Reshaping a helical minibinder against a DUF218 protein

The target is a DUF218 domain-containing protein from the Parcubacteria group, and the sequence here may be just one domain of it. The site spans helices and loops, mixing aromatic and aliphatic side chains with polar and acidic ones.

Target sequence: MPTDVIVGLSFGVEFKDNKYVPGITNECIAQIIKEQSTPSSIPVIAQWPVAEALFQKGILVFENIEGFTSTGQVIEEVARKMQQQEWDNAIVVTHPHLIRRALSCFKKLGINATPAPNLDSIPYNRNSKHWWNRRRFYWFFWNMIDWAYSKAVGWV

The starting binder has 69 residues in two helices joined by a loop: LEEEARALNARMNARAGETYEELVELSEGDPNSPEAKATMERFKAQARRDIRVFLELRRRLKAERRAAQ

Computed backbone of the complex, before any changes:
Amino acid sequence: MPTDVIVGLSFGVEFKDNKYVPGITNECIAQIIKEQSTPSSIPVIAQWPVAEALFQKGILVFENIEGFTSTGQVIEEVARKMQQQEWDNAIVVTHPHLIRRALSCFKKLGINATPAPNLDSIPYNRNSKHWWNRRRFYWFFWNMIDWAYSKAVGWV
Amino acid sequence: LEEEARALNARMNARAGETYEELVELSEGDPNSPEAKATMERFKAQARRDIRVFLELRRRLKAERRAAQ
């Protein structure tokens, strides 16, 4: 079954130099996504900390998901976007702590989701924080990617 | 068709990387500079065009694979 989309789910963020940054956990998630995406040109949807790390790695994120606080809400939004594109099959990249919950949410929504390889290499980041402060300079780059995808598919 | 999608995806990714590097340089002095904003708008405009073309190529590829089953 060919993969239609790679879904990147973040796991925490870091606060550094008075701004929020992806942190080592989300940078590792992004690296795995880059390795999965580029050989077969698979589109990427990601939460903003992963999307920002991907932008830094030269990977265009097709949809950047923000404004949601629970795994279930994020996955419901991913599912809606997948339905609009008639996408049935996803590879999920996230921290081992979250992967089972994420896959369970996709299964409840009727989406065929499988974990990426090598998730065990993703470290915990002890300095992680929740990322609901949107006033940082870092957010400037983030909104650009999300806005571009939404305009391309007619969402905004 | 597959090679076309791969080439376009590579160009989209290369442009994202180049844009990131340009925005880093422009933001060192003033992150809200007119130059940084203009760079971002150019990137967005091209990305919107490329994404439409790319998603259509992916849709056609999926249809071809499905017909071959």

All structures and outcomes here are predictions from modelled interfaces, not measurements. Each step edits the reference, meaning the best design so far, and is compared with it. Edited residues always belong to the binder, and the partners they touch belong to the target.

What does Asn13Ile + Arg52Gln do to the starting design? Asn13, in the first helix, rests against the target's Ile59 and hydrogen-bonds to its Leu60 backbone, while Arg52 has no stable partner. Predicted binding is sharply reduced, and no reliable pose emerges. Isoleucine's side chain cannot form that hydrogen bond, which is the likelier cause.

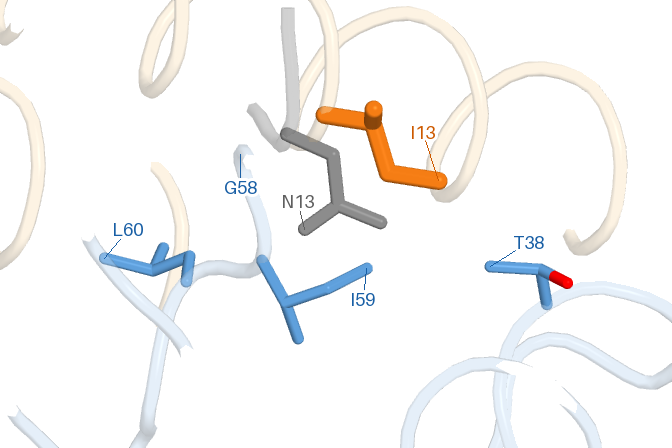
Asn13Ile is overlaid on the reference pose near target Ile59 and Leu60, with the old side chain gray, the new one orange and target residues blue. The close-ups each come from a single predicted structure, whose polar contacts are dashed; the discussion ignores those that don't recur across predictions.

How does Met12Leu + Tyr20Pro + Leu23Met + Lys44Gly fare? Met12 touches the target's Leu60, Tyr20 its Phe55 and Gln56, Leu23 its Phe55 and Phe141, and Lys44 its Trp147. Predicted binding is greatly reduced, leaving the binder's placement uncertain. Proline and glycine both tend to destabilize helices, so the fold may suffer along with the packing.

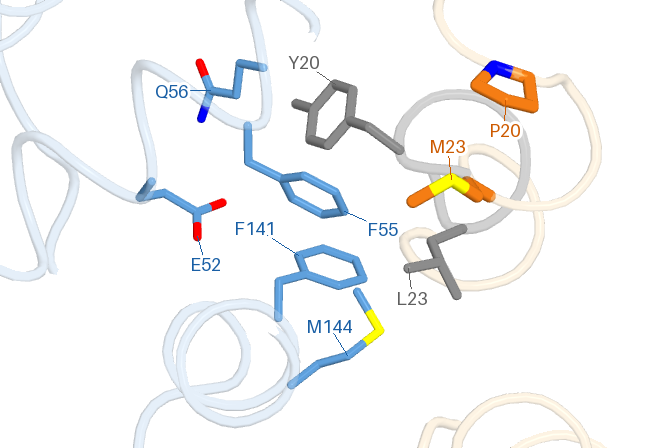
Tyr20Pro and Leu23Met are overlaid on the reference pose near target Phe55, Gln56 and Phe141.

What follows from Ala16Leu + Ala47Arg + Leu55Phe + Arg58Ala? Ala16 lies against the target's Phe55 and Leu60, and Ala47 has no lasting contact. In the second helix, Leu55 meets the target's Phe62 and Trp87, and Arg58 hydrogen-bonds to its backbone at Thr3, Ser40 and Ser41. The result is much reduced predicted binding, without a dependable pose. Alanine cannot replace arginine's bonds, and the larger side chains may crowd the interface.

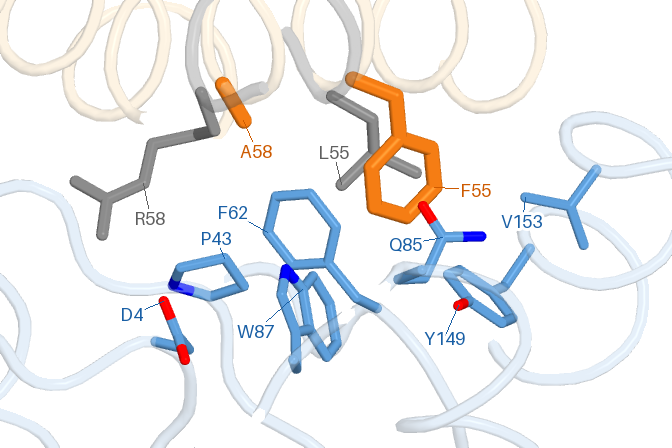
Arg58Ala and Leu55Phe are overlaid on the reference pose near target Asp4, Phe62 and Trp87.

Where does Phe43Val + Lys62Glu lead? Phe43 sits on the target's Phe55 and Leu60, while Lys62 forms salt bridges with its Asp4 and Asp88 and hydrogen-bonds to its Glu86 backbone. Predicted binding is severely reduced, and the pose is unresolved. Glutamate would be repelled by these acidic neighbours, and valine offers less packing surface than phenylalanine. Either could be responsible.

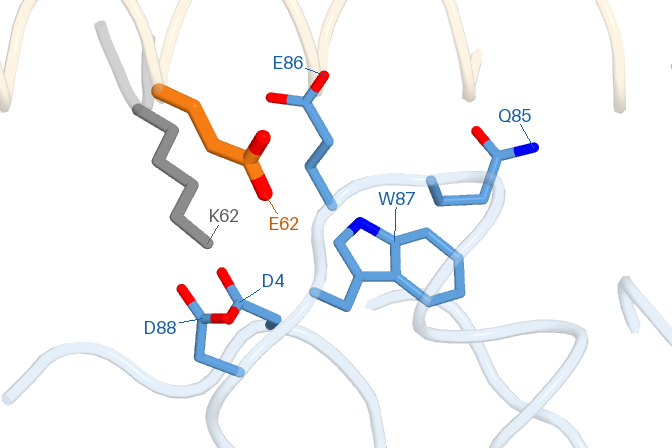
Lys62Glu is overlaid on the reference pose near target Asp4, Glu86 and Asp88.

What about Ala5Leu + Arg48Ala + Phe54Leu + Lys62Ala? Ala5 grazes the target's Ser41 and Arg48 its Ala152. Phe54 covers the target's Ser41, Pro43 and Phe62, and Lys62 holds its salt bridges. This step leaves predicted binding greatly reduced, with no trustworthy placement. Losing the ring at 54 and the charge at 62 probably matters more than altering the marginal contacts.

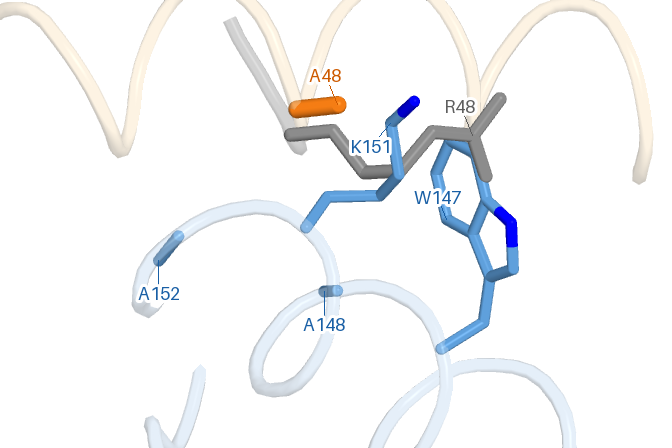
Arg48Ala is shown near target Trp147, Lys151 and Ala152.

How does the binder respond to Asn13Asp + Ile51Phe + Phe54Tyr + Arg58Leu? Asn13 and Arg58 bond to target backbone, Ile51 nestles against the target's Leu60 and Phe62, and Phe54 lies over its Pro43 region. Predicted binding is strongly reduced, and no clear pose remains. Aspartate and leucine side chains ordinarily donate no hydrogen bonds, so both backbone anchors may be lost.

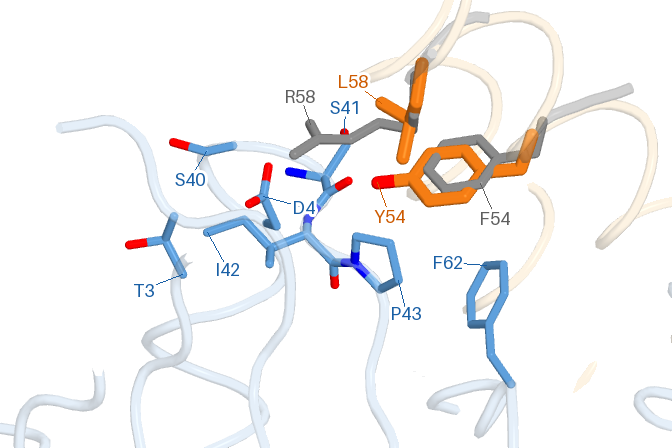
Arg58Leu and Phe54Tyr are overlaid on the reference pose near target Thr3, Ser41, Pro43 and Phe62.

What comes of Ala5Glu + Tyr20Trp? Ala5 only brushes the target's Ser41, whereas Tyr20 leans on its Phe55 and Gln56. Predicted binding is reduced by a wide margin, with the pose in doubt. Tryptophan is aromatic but may be the wrong shape for tyrosine's place, although an effect of the new charge at 5 cannot be excluded.

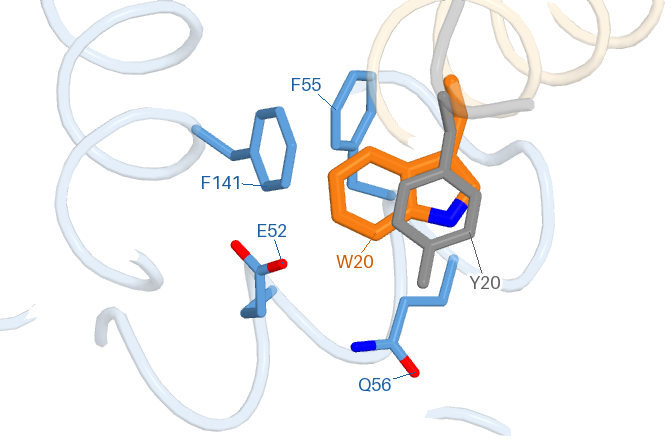
Tyr20Trp is overlaid on the reference pose near target Phe55, Gln56 and Phe141.

What is the effect of Arg48Glu + Ile51Phe + Phe54Asn + Arg58Trp, all along the second helix? Arg48 skims the target's Ala152, Ile51 and Phe54 share its Phe62, and Arg58 bonds to its backbone. Predicted binding is heavily reduced, and the binder finds no convincing position. Asparagine gives up hydrophobic surface, and tryptophan is unlikely to reproduce arginine's fan of hydrogen bonds.

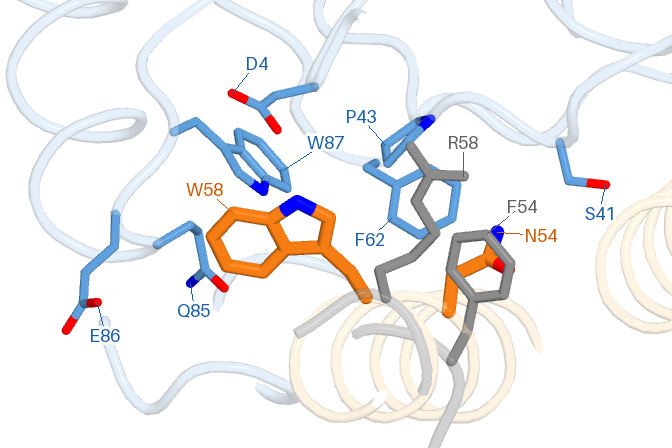
Arg58Trp and Phe54Asn are overlaid on the reference pose near target Asp4, Ser41, Pro43 and Phe62.

How does Met12Glu + Tyr20Ser + Ile51Gly + Arg52Tyr turn out? Met12 and Ile51 both contact the target's Leu60, Tyr20 contacts its Phe55, and Arg52 has no regular partner. The step gives far reduced predicted binding and no reliable pose. Swapping packing side chains for charged or tiny ones plausibly leaves the target's hydrophobic patch poorly covered.

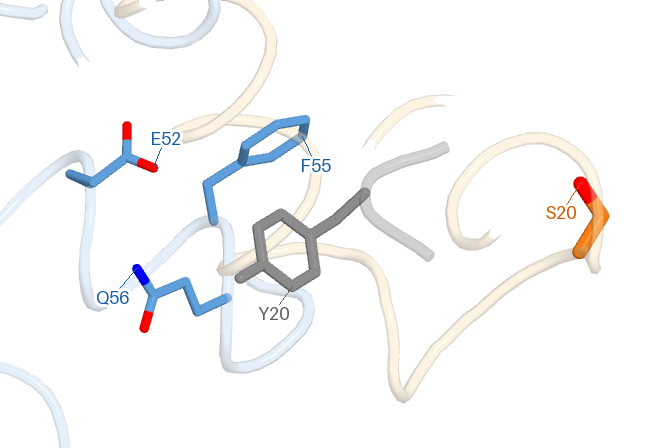
Tyr20Ser is overlaid on the reference pose near target Glu52, Phe55 and Gln56.

What happens with Asn9Gln + Tyr20Ser + Leu23Lys + Ile51Leu? Asn9 touches the target's Ser41, Tyr20 and Leu23 flank its Phe55, and Ile51 meets its Leu60 and Phe62. Predicted binding is steeply reduced, with no settled placement. The edits at 9 and 51 are chemically mild, so suspicion falls on serine and lysine, which would put polar groups around that aromatic ring.

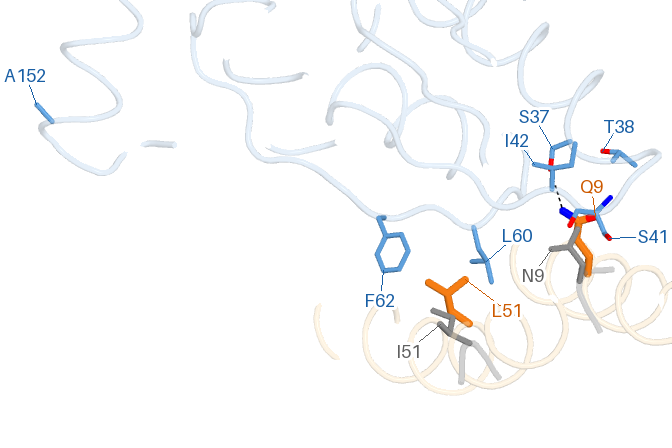
Ile51Leu and Asn9Gln are shown near target Ser41, Leu60 and Phe62.

What does Met12Ile + Pro31Asp + Met40Lys + Arg52Lys bring? Met12 rests on the target's Leu60 and Met40 on its Phe141. Pro31, in the binder's loop, grazes the target's Phe140, and Arg52 holds no contact. Predicted binding is greatly reduced. Ile12 still reaches Leu60 and Asp31 brushes the target's Lys19, but neither new lysine finds a steady partner. The binder's Arg6 gains a bond to the target's Pro39 backbone and its Arg58 settles on Pro43, while its Phe54 leaves the target's Phe62. The lost hydrophobic packing may outweigh those gains.

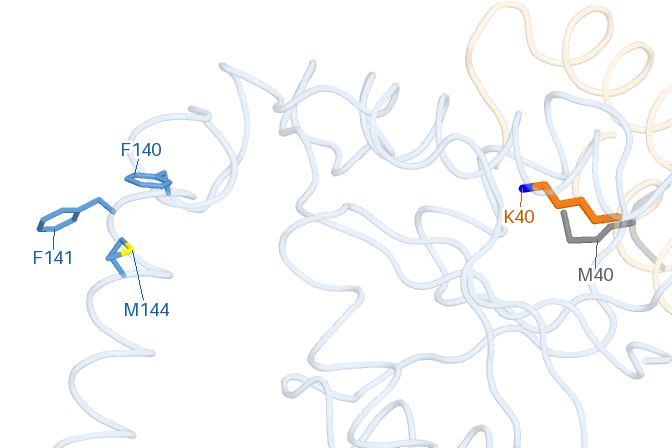
Met40Lys is shown near target Phe140, Phe141 and Met144.

How about Pro31Leu + Met40Leu + Phe43Leu + Arg65Ile? Pro31 and Arg65 lightly touch the target's Phe140 and Pro2, respectively, while Met40 lies on its Phe141 and Phe43 on its Phe55 and Leu60. Again predicted binding is sharply reduced, and the pose is uncertain. All the replacements are hydrophobic, which suggests that side-chain shape or the loop's geometry matters too.

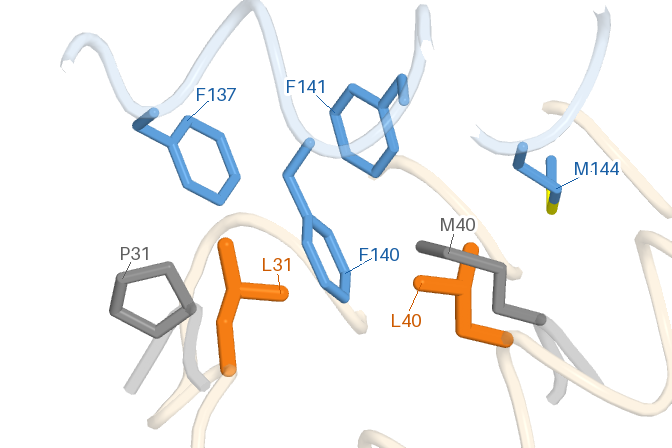
Pro31Leu and Met40Leu are overlaid on the reference pose near target Phe137, Phe140 and Phe141.

What results from Ala16Val + Glu25Arg? Ala16 faces the target's Phe55 and Leu60, and Glu25 has no stable partner. Predicted binding is improved, and this design becomes the reference, carrying both edits forward. Val16 keeps the earlier contacts and adds the target's Gly58 and Ile59, while Arg25 stays unengaged. The binder's Arg6 now touches the target's Ser40, and its Asn9 bonds to the Ser40 backbone. Its Arg58 trades that backbone for the Ser41 side chain. Valine probably fills space that alanine leaves empty, though the two edits are not tested apart.

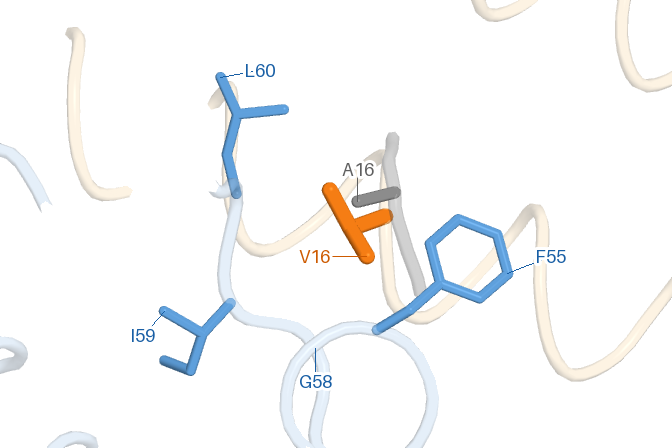
Ala16Val is shown with target Phe55, Gly58, Ile59 and Leu60.

How does Met12Trp + Glu28Asp + Ala47Met + Lys62Leu compare with this reference? Met12 contacts the target's Leu60, Glu28 skims its Arg136, Ala47 has no steady contact, and Lys62 pairs with its Asp4 and Asp88. Predicted binding is much reduced, with no credible pose. Leucine cannot form the salt bridges, and tryptophan may be too bulky beside Leu60.

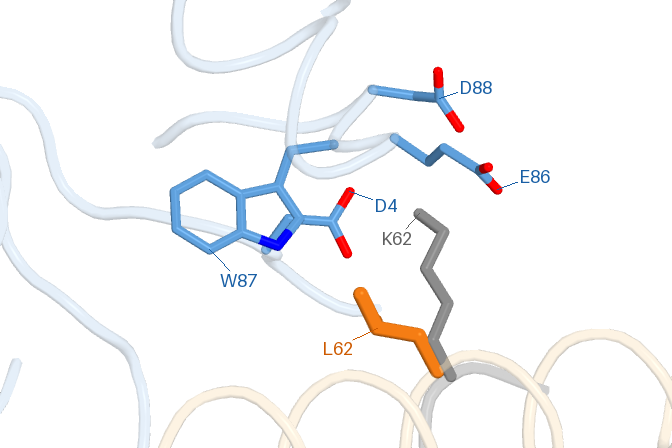
Lys62Leu is overlaid on the reference pose near target Asp4, Glu86 and Asp88.

Where does Leu23Met + Ala47Leu + Arg48Ile + Phe54Leu leave things? In this reference, Leu23 touches the target's Phe55, Arg48 its Trp155, and Phe54 its Ser41 and Pro43, while Ala47 remains without a partner. Predicted binding is severely reduced, and the placement is unclear. Leucine may cover Pro43 less well than a flat ring does, or extra bulk at 47 may disturb the fit.

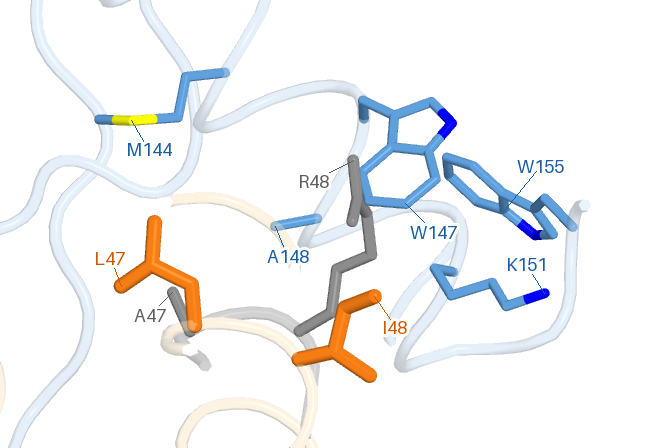
Arg48Ile and Ala47Leu are shown near target Met144, Trp147 and Trp155.

What does Val16Leu + Lys62Arg do? Val16 sits among the target's Phe55, Gly58, Ile59 and Leu60, and Lys62 bridges its Asp4 and Asp88. Although both swaps are conservative, predicted binding is greatly reduced and no dependable pose appears. Leucine may overfill position 16, consistent with the earlier step containing Ala16Leu. Arginine keeps the charge at 62 but may present it with the wrong geometry.

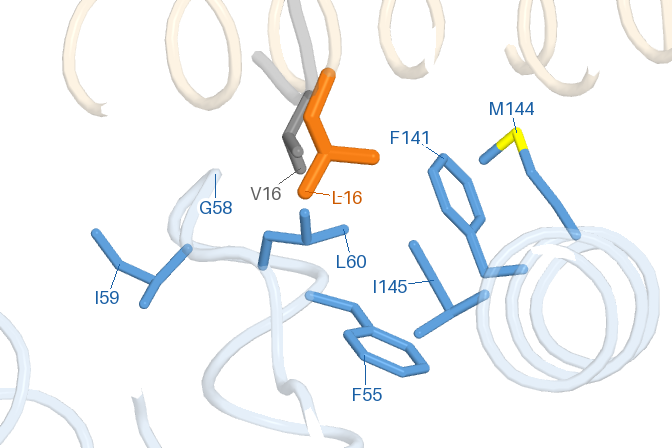
Val16Leu is shown with target Phe55, Gly58, Ile59 and Leu60.

What becomes of Asn13Gln + Lys44Met + Arg58Phe + Lys62Met? Asn13 bonds to the target's Leu60 backbone, Lys44 now just grazes its Trp147, Arg58 bonds to its Thr3 and Ser41, and Lys62 engages its aspartates. Predicted binding is strongly reduced, leaving the pose unresolved. The edits at 58 and 62 remove neighbouring polar anchors, and glutamine may be too long to stand in for Asn13.

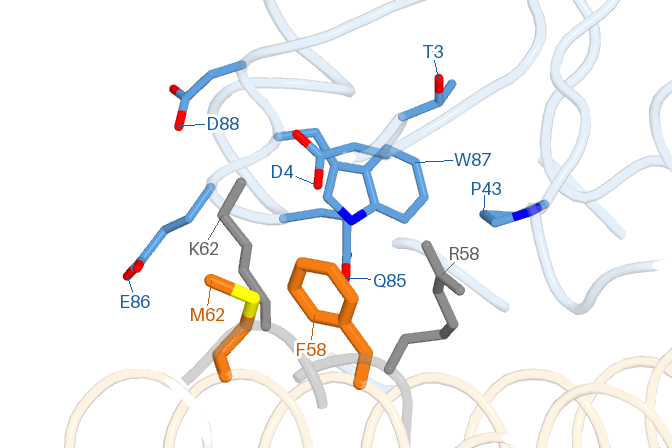
Arg58Phe and Lys62Met are overlaid on the reference pose near target Thr3, Asp4, Pro43 and Asp88.

How does Asn9Asp + Glu28Arg perform? Asn9 bonds to the target's Ser40 backbone and lies against its Ser41, while Glu28 brushes its Arg136. Predicted binding is reduced, though less than in the earlier setbacks. Asp9 bonds to Ser41 instead, and Arg28 has no lasting contact. The binder's Arg6 leaves Ser40, and its Arg58 swaps the Ser41 side chain for the Ser40 backbone. These exchanges give no clear cause, but a positive charge near the target's Arg136 or a partly buried negative one at 9 could be unfavorable.

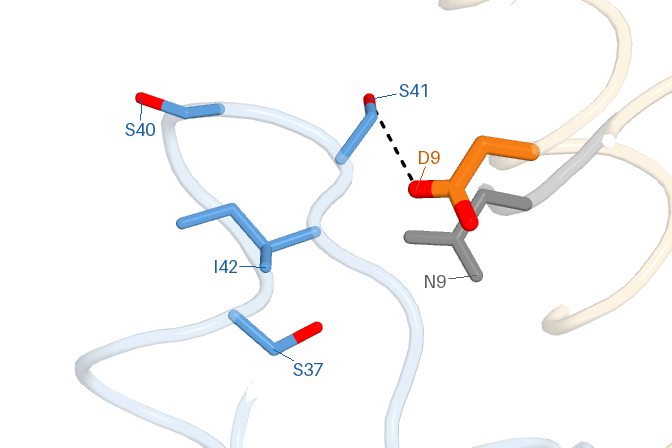
Asn9Asp is shown with target Ser37, Ser40, Ser41 and Ile42.

What follows from Ala5Val + Asn9His + Gly17Gln + Ala36Val? Ala5 grazes the target's Ser41, Asn9 engages its Ser40 and Ser41, Gly17 skims its Gly58, and Ala36 has no steady partner. Predicted binding is improved, and all four edits enter the reference. The pose shifts, with His9 resting on Ser41 without the Ser40 bond. The other new residues make only light contact: Val5 with the target's Ser41, Gln17 with its Gln56, Lys57 and Gly58, and Val36 with its Asn143. The binder's Arg58 gains a bond to the target's Asp4 backbone but releases the Ser41 side chain, and its Arg6 leaves Ser40. Replacing glycine may steady the first helix, and the new pose may fit better, but no single edit can be credited.

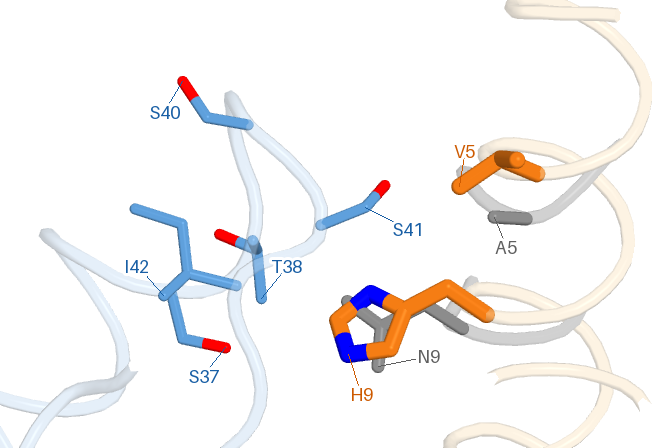
Asn9His and Ala5Val are shown near target Ser37, Ser40 and Ser41.

That design is the best overall, with a confidently modelled interface and greatly improved predicted binding relative to the start. It carries Ala5Val + Asn9His + Ala16Val + Gly17Gln + Glu25Arg + Ala36Val.

Final sequence: LEEEVRALHARMNARVQETYEELVRLSEGDPNSPEVKATMERFKAQARRDIRVFLELRRRLKAERRAAQ

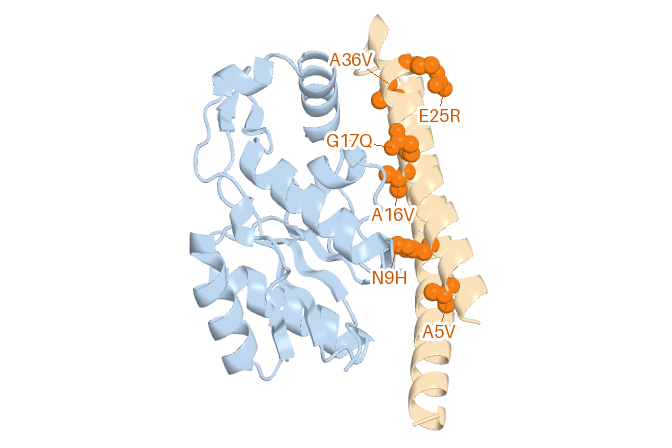
The final complex shows the target in pale blue and the binder in pale orange, with side chains that differ from the start as orange spheres.

The predictions favor a binder that closely covers the target's Phe55, Leu60 and Phe62 with hydrophobic side chains. In the first helix, that means Met12, a compact valine at 16, Tyr20 and Leu23. In the second, it means Phe43, Ile51, Phe54 and Leu55. The final pose also sets the binder's Tyr20 and Val24 against the target's Phe140, and its Met40, Phe43 and Lys44 against the target's Trp147.

Around this patch, the predictions favor well-placed hydrogen-bond donors: the binder's Asn13 for the target's Leu60 backbone, and its Arg58 for the backbone of Thr3, Asp4 and Ser41. They also favor lysine at binder position 62, opposite the target's Asp4, and accommodate histidine at 9 beside its Ser41.

Since every step combines edits, the cautions for single positions remain inferences. The predictions argue against leucine at binder position 16, replacing the aromatic residues at 20, 43 and 54, putting charges or helix breakers into the hydrophobic face, and exchanging Asn13, Arg58 or Lys62, even for close chemical relatives where those are tried.